# Side-chain swaps in a minibinder against the bacterial toxin HigB

The target was a HigB family toxin from a bacterial type II toxin-antitoxin system.

Target sequence: MRVFVKKTLRNYWLSHAETKSQLDSWYKVAVKSEWKNPHDIKAMYPKASIIANNRVVFDIVGGNYRLIVKFNYEFGWAFIRFIGTHSEYNNIDATEI

Starting binder: MSDKEIFKEAIKRLKKKFGKDWSEDLQEGAEAFVDDEIDEYELEGSDVSLEKIIKKADKLLKETVAHKKAKKKKKQ

A model of the two together, with the target as the first chain:
Amino acid sequence: MRVFVKKTLRNYWLSHAETKSQLDSWYKVAVKSEWKNPHDIKAMYPKASIIANNRVVFDIVGGNYRLIVKFNYEFGWAFIRFIGTHSEYNNIDATEI
Amino acid sequence: MSDKEIFKEAIKRLKKKFGKDWSEDLQEGAEAFVDDEIDEYELEGSDVSLEKIIKKADKLLKETVAHKKAKKKKKQ
Repeated sequence: MRVFVKKTLRNYWLSHAETKSQLDSWYKVAVKSEWKNPHDIKAMYPKASIIANNRVVFDIVGGNYRLIVKFNYEFGWAFIRFIGTHSEYNNIDATEI
Repeated sequence: MSDKEIFKEAIKRLKKKFGKDWSEDLQEGAEAFVDDEIDEYELEGSDVSLEKIIKKADKLLKETVAHKKAKKKKKQ
């Protein structure tokens, strides 16, 4: 997948160092993967939540953080829409962000 | 040119280049790519090059469109 963009993840882990290992690992897996549908993602990330508008929610650091990614499976694109704490995630609409 | 003007001009030229292949989905990726390229120039302290950004974006979008068309042929 092409990920738009690593800078979003890098900037977040620079201010939230405990997230670096899992966000960097997620990025490296994503750029090397060809996910064709949400089931391919779920096979690698069983705890991920598949939601409306082509979005998947990933648990980071035991679920203390949430990563929301919007996918275009036809083009092989992944757009980072949100990275934040579980508390911040509860205050947003994951299907619209 | 300001960063806003560079972004707008880059998208305008890419849209014209791709003609009927341009879509809302292709525009979403083009905008994200061009925005990131402008930010990288600013972080490096380099002068933002409209022409280099368009060349890189054109390569990405052409590869994307070509790969989509190849997938369609394999399904037939």

All structures and outcomes described here were computed, and none was measured in an assay.

## Helix 2 and its surroundings

The first step made the swaps K8→Q in helix 1 and H67→Y in helix 3, where neither original residue steadily touched the target. Placed in the starting design, they shifted predicted binding unfavorably. Q8 made no lasting contact and Y67 only grazed target E74, so the contacts did not explain the loss.

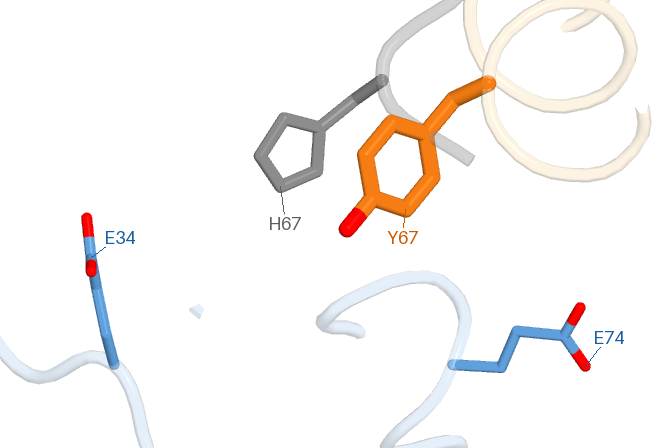
H67→Y beside target E34 and E74, with the old side chain in gray, the new one in orange and target residues in blue. In every panel, a dashed line is a polar contact in that particular model; some don't hold up in repeat predictions, and the text doesn't count them.

The second step combined A32→Y, at an alanine resting on target F4 and F79, with L61→F, at a leucine against target W77. Predicted binding worsened. Both rings kept those partners, and Y32 added a hydrogen bond to target R81. The extra bulk may have been hard to accommodate between the two proteins.

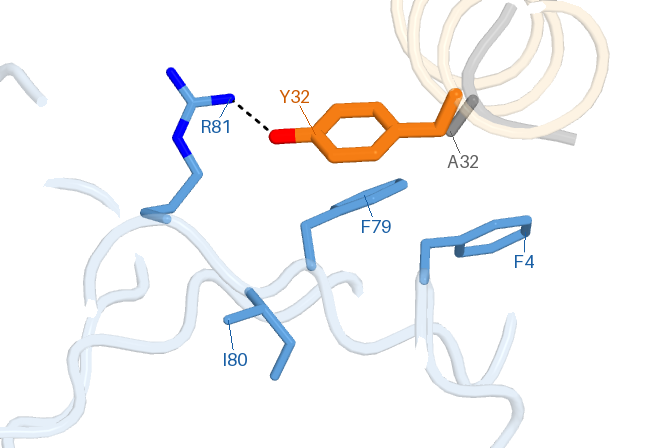
A32→Y with target F4, F79, I80 and R81.

Next came D25→P and G29→N in helix 2. D25 had hydrogen-bonded to target N72 and lain against F75, near the like-charged E74, while G29 skimmed target F4, W77 and F79. Introduced into this binder, the pair was a large predicted setback. No reliable binding arrangement emerged. Proline may have disturbed the helix, and asparagine may have lacked room beside the target's rings.

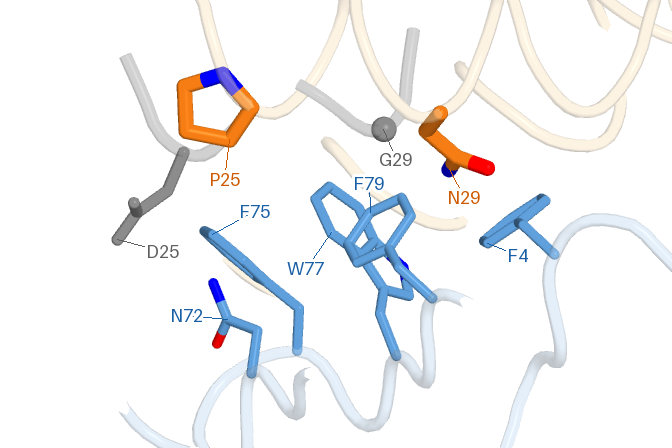
G29→N and D25→P with target F4, N72, F75, W77 and F79.

The fourth step paired G29→V with E28→Y, replacing a glutamate that formed a salt bridge with target K70 and leaned on F79. Relative to the current lead, still the starting design, the modelled interaction was far weaker. Again the binder could not be placed with confidence. Lost charge pairing at 28, crowding at 29, or both could have been responsible.

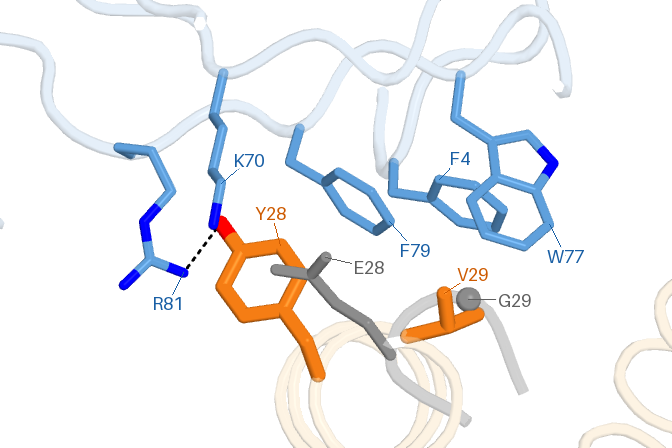
E28→Y and G29→V with target F4, K70, W77, F79 and R81.

The fifth step tried D25→E, at the partner of target N72, and E40→R, at a residue that brushed target K7. These swaps moved predicted binding in an unfavorable direction. E25 still met target F75 but lost the hydrogen bond, R40 found no steady partner, and binder L26 left F75. The longer acid probably suited N72 less well.

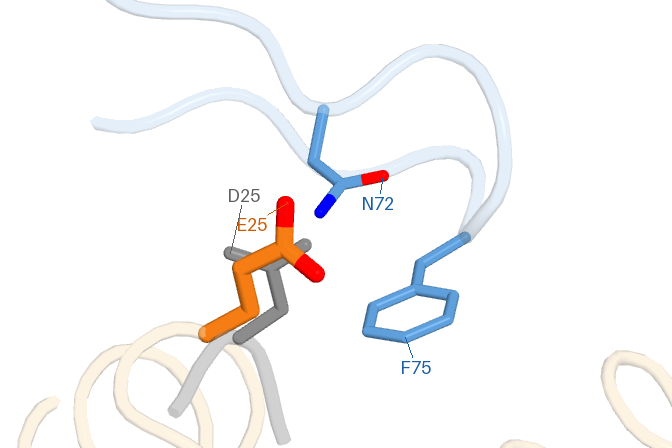
D25→E with target N72 and F75.

The sixth step joined D25→N, again at the contact with target N72 and F75, to F33→H, at a ring lying on target F4. Computed binding declined. N25 kept both partners and removed the like-charge pairing with target E74, while H33 reached target R2 as well as F4. Binder L26 again left F75. A more polar residue against F4 may have been costly, though neither swap was isolated.

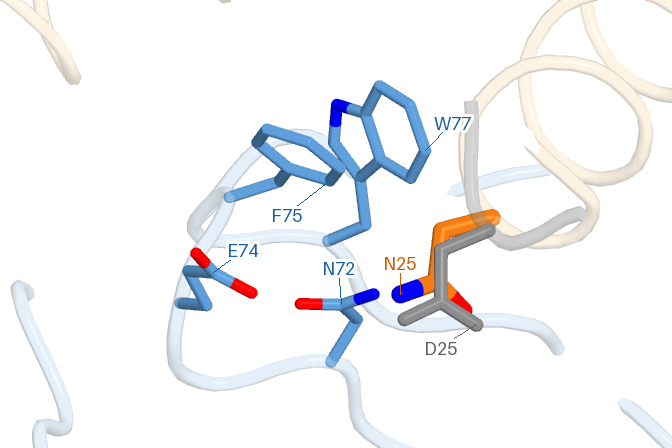
D25→N with target N72, E74, F75 and W77.

## The face opposite target F4, F75 and W77

The seventh step made A32→G, opposite target F4 and F79, and L60→F, at a helix 3 leucine touching target R2 and F4. The pair was a predicted improvement and became the current lead. F60 spanned target F4 and W77, while G32 only grazed F4 and V5. Binder F33 gained target R2, and D35 met V5 and formed a salt bridge with K7. Binder L26, D39 and L61 lost, respectively, their F75 contact, K7 salt bridge and W77 contact. Trimming one helix while enlarging the other plausibly let the binder settle more snugly.

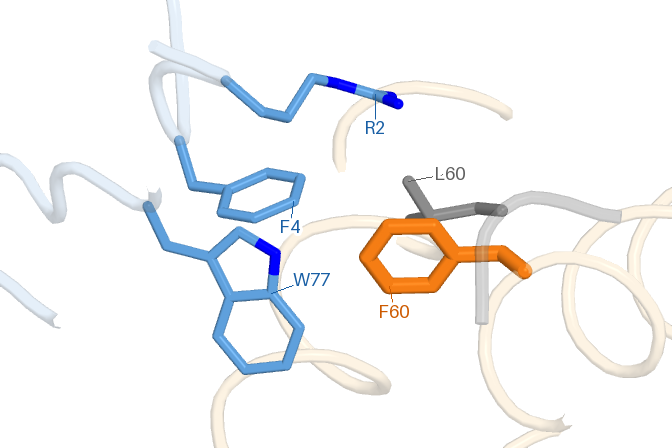
L60→F with target R2, F4 and W77.

The eighth step combined G29→I, at the glycine skimming the target's aromatic rings, with T64→Y, at a threonine against target F75 and W77. The predicted interaction was much weaker than that of the current lead. I29 pressed against target W77 and F79, Y64 kept the threonine's partners, and binder K71 paired with target E74. However, binder D25 and K68 both lost F75, suggesting that the larger side chains wedged the surfaces apart.

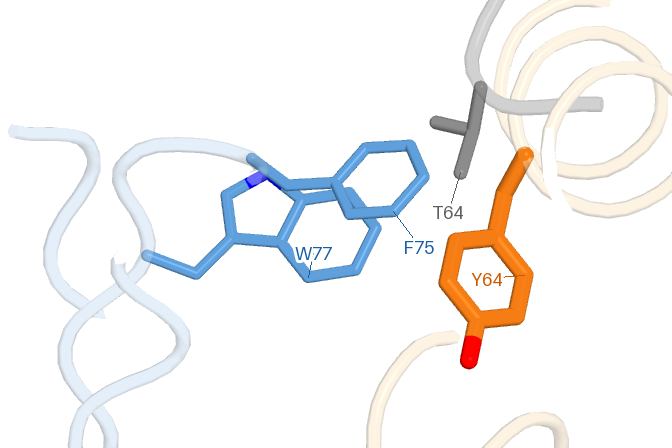
T64→Y with target F75 and W77.

The ninth step made F33→V, D39→Q and L43→D. In the current lead, F33 touched target R2, D39 lay along K7 and paired with R10, and L43 rested on R10. Together the swaps shifted predicted binding unfavorably. V33 met target F4, Q39 stayed against K7, and D43 took over the R10 salt bridge. Binder D25 regained target N72 and K71 paired with E74, but D35 lost its K7 bridge. Moving the acid along the helix apparently did not make up for what was lost.

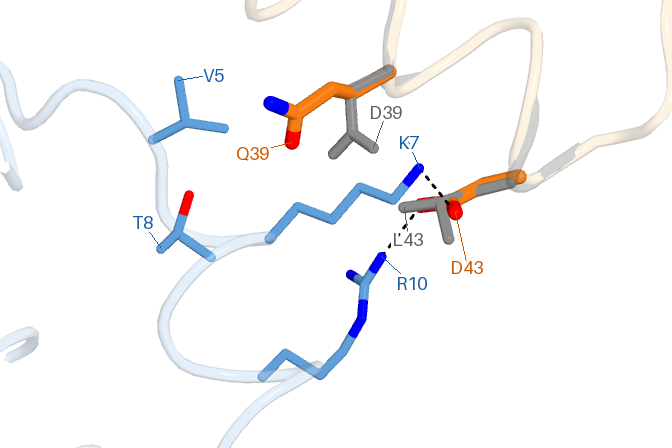
D39→Q and L43→D with target V5, K7, T8 and R10, the old binder laid onto the new pose.

The tenth step tried D36→L, at an aspartate that paired with target R2 and touched V5, and F60→W, at the ring spanning target F4 and W77. Predicted binding worsened sharply. W60 kept both partners and binder D25 regained target N72, but L36 retained only V5. Binder F33 also lost target R2, and D35 lost V5 and K7. The missing charge was a likely cause, although tryptophan's size may have contributed.

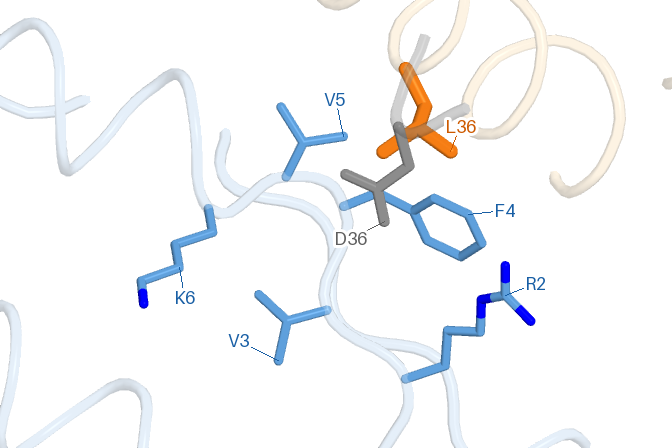
D36→L with target R2, V3, F4, V5 and K6.

The eleventh step paired E42→D, which had no steady target contact, with T64→A, opposite target F75 and W77. In this binder the swaps were an improvement for predicted binding, and both were carried forward. D42 remained out of contact, and A64 kept both aromatic partners. Binder D25 recovered its hydrogen bond to target N72, and K68 came against E74. A small nonpolar side chain probably allowed a closer approach, consistent with the earlier result for tyrosine.

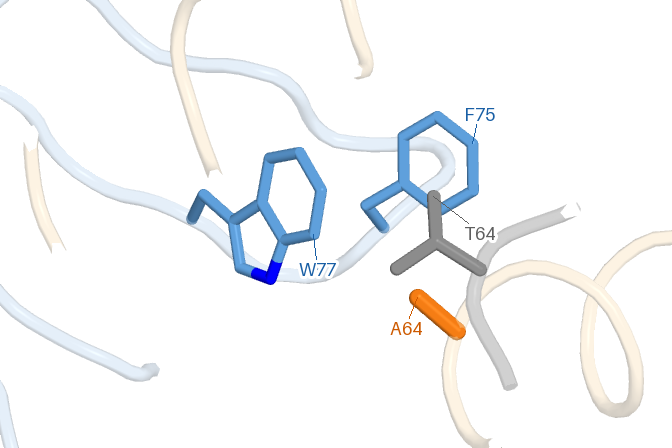
T64→A with target F75 and W77.

The twelfth step made F33→M, D35→L and H67→Y. F33 had touched target R2 and F4, D35 had touched V5 and paired with K7, and H67 had no steady partner. The modelled interaction grew stronger, making this the current lead. M33 lay on target F4, L35 barely reached V5, and Y67 settled against F75. Binder D36 gained target F4, while K68 left E74. Flexible methionine and the added ring contact may both have helped. Since H67→Y had also appeared in the unfavorable first step, its value may have depended on the surrounding residues.

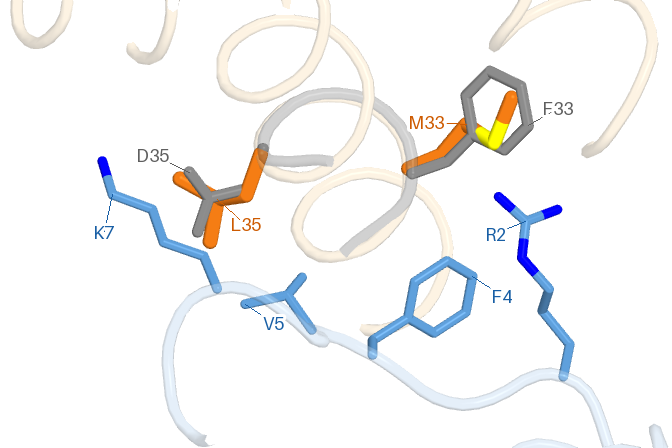
F33→M and D35→L with target R2, F4, V5 and K7.

## The acidic side chains of helix 2

The thirteenth step combined D36→R, at the partner of target R2, F4 and V5, with L43→G, at the leucine on target R10. Placed in the current lead, they shifted predicted binding very unfavorably. R36 kept F4 and V5 but lost the R2 bridge, and G43 had no steady contact. Binder D39 lost its R10 bridge, though D42 gained one with target K7. Arginine was probably repelled by this basic surface, and glycine may have loosened the helix.

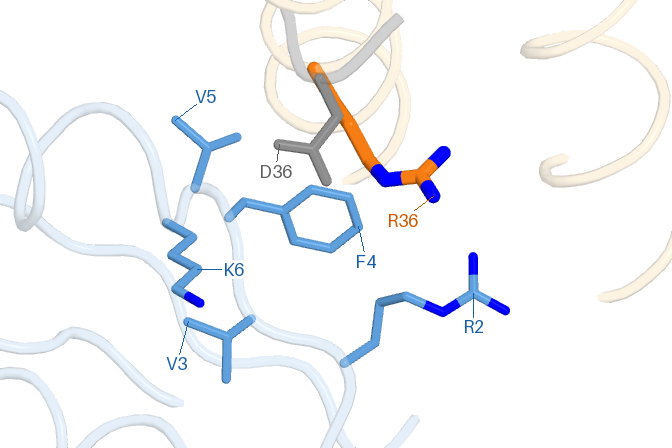
D36→R with target R2, V3, F4, V5 and K6.

The fourteenth step made D25→Q, L43→E and K68→M. D25 had bonded to target N72, L43 had rested on R10, and both D25 and K68 had touched F75. Computed binding fell steeply. Yet Q25 kept N72 and F75, M68 kept F75, and E43 formed a salt bridge with R10. Binder L35 and K71 even gained contact with target V5 and E74, respectively. The contacts offered no clear explanation.

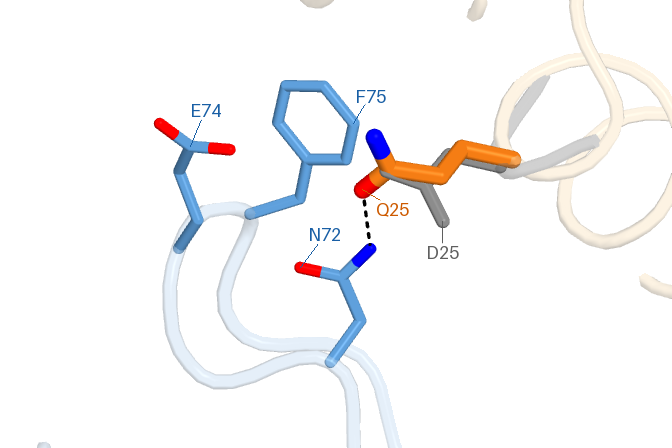
D25→Q with target N72, E74 and F75.

The fifteenth step shortened three side chains through E28→D, M33→A and L35→V. E28 had paired with target K70 and lain along K70 and F79, M33 had covered F4, and L35 had grazed V5. The combination was a major setback for predicted binding. D28 kept the salt bridge and F79 but no longer lay along K70, and A33 scarcely reached F4. V35 met V5, and binder D39 switched its bridge from target R10 to K7. Thinner packing around F4 and K70 was the likely cost.

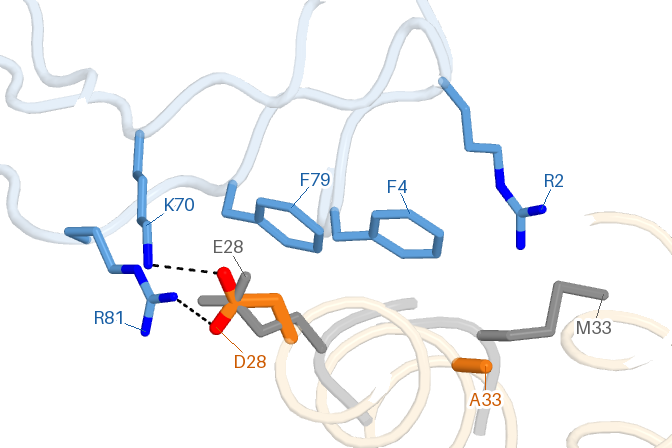
E28→D and M33→A with target R2, F4, K70, F79 and R81.

## The loop and the ends of helix 2

The sixteenth step tried D21→H in the loop and Y41→F in helix 2, neither in steady contact with the target. Relative to the current lead, the predicted interaction was neither clearly stronger nor weaker, and the swaps were not kept. Both new residues also stayed off the target, which probably explained the tolerance.

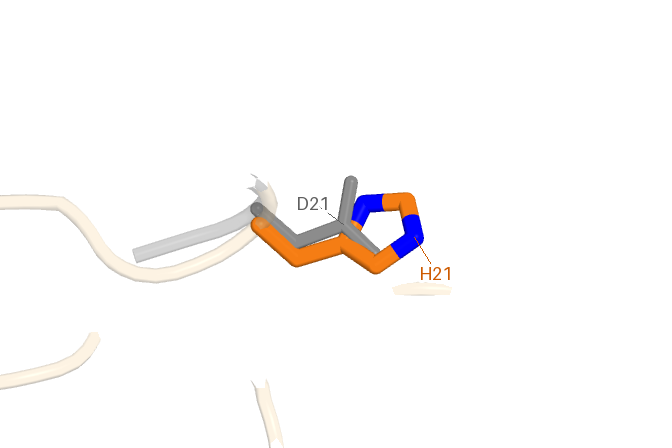
D21→H, with no target residue close enough to be drawn.

The seventeenth step paired W22→F in the loop with L26→I in helix 2, both then without a lasting target partner. They left predicted binding about where it was, and the current lead stood. F22 remained out of contact, while I26 met target F75, apparently to little effect.

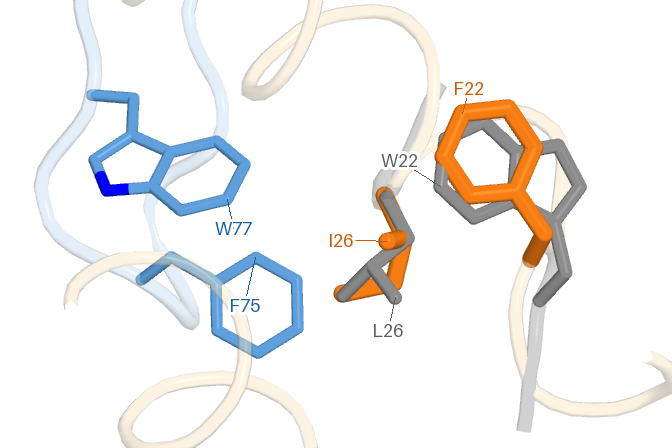
L26→I and W22→F with target F75 and W77.

The eighteenth step repeated L26→I with S23→T, at another loop residue lacking steady contact. Computed binding held, and neither swap was adopted. T23 stayed clear of the target and I26 again touched target F75, reinforcing the inference that this contact added little.

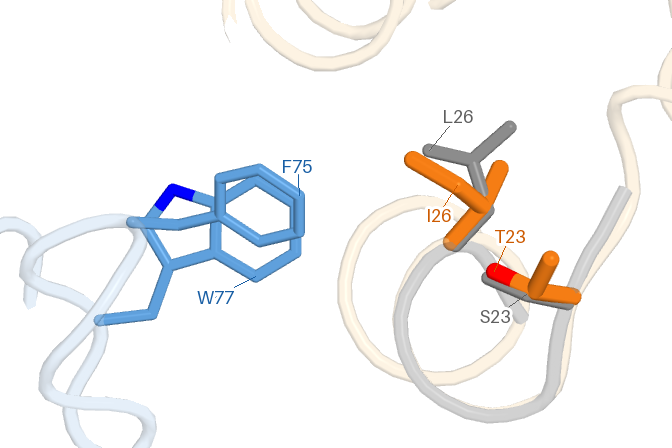
L26→I and S23→T with target F75 and W77.

The nineteenth step made D39→F and L43→W, where the aspartate had touched target K7 and both residues had engaged R10. Introduced into this binder, they were a large predicted setback. F39 moved to target V5 and W43 only brushed K7, so neither held R10. Binder E40 gained a bridge to K7, but D36 lost target F4 and F60 lost R2. Bulky neutral rings seemed a poor match for this charged helix.

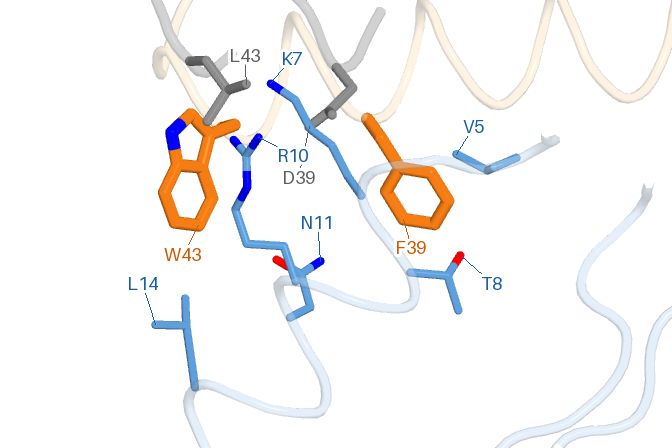
D39→F and L43→W with target V5, K7, T8, R10, N11 and L14.

## What the target wants from a binder

The best design came from the twelfth step and carried A32→G, F33→M, D35→L, E42→D, L60→F, T64→A and H67→Y. Its predicted binding was far better than that of the start, and its interface was modelled with confidence.

Final binder: MSDKEIFKEAIKRLKKKFGKDWSEDLQEGAEGMVLDEIDEYDLEGSDVSLEKIIKKADKFLKEAVAYKKAKKKKKQ

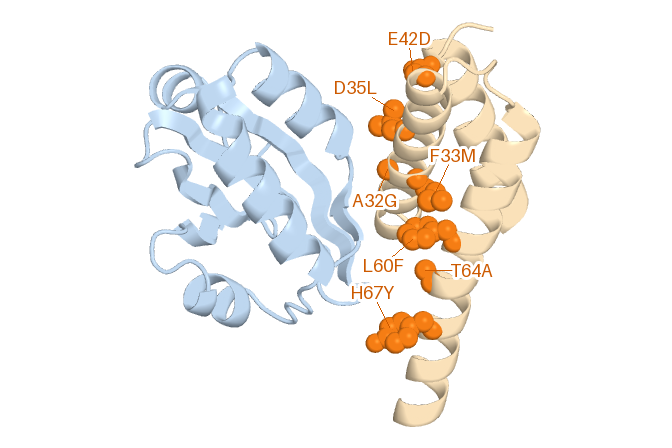
The whole final complex, with the target in pale blue, the binder in pale orange and side chains that differ from the start as orange spheres.

Because every step changed several residues, the preferences at single positions remained inferences. The predictions favored close nonpolar cover for the target's aromatic residues: binder M33 on F4, F60 across R2, F4 and W77, A64 against F75 and W77, and Y67 and K68 beside F75. Small residues were favored at binder positions 29, 32 and 64, and every design that replaced G29 fared far worse.

Around this core, the predictions favored complementary charges, with binder E28 paired to target K70, D36 to R2, D39 to R10 and K71 to E74. They also favored keeping binder D25 for its hydrogen bond to target N72, despite the nearby E74, and L43 against target R10. The changes to avoid were added bulk where the helices approached the target's rings, removal or reversal of the charges at 28, 36 and 39, and trading L43 for an acid, glycine or tryptophan. An added hydrogen bond or salt bridge did not by itself signal better predicted binding.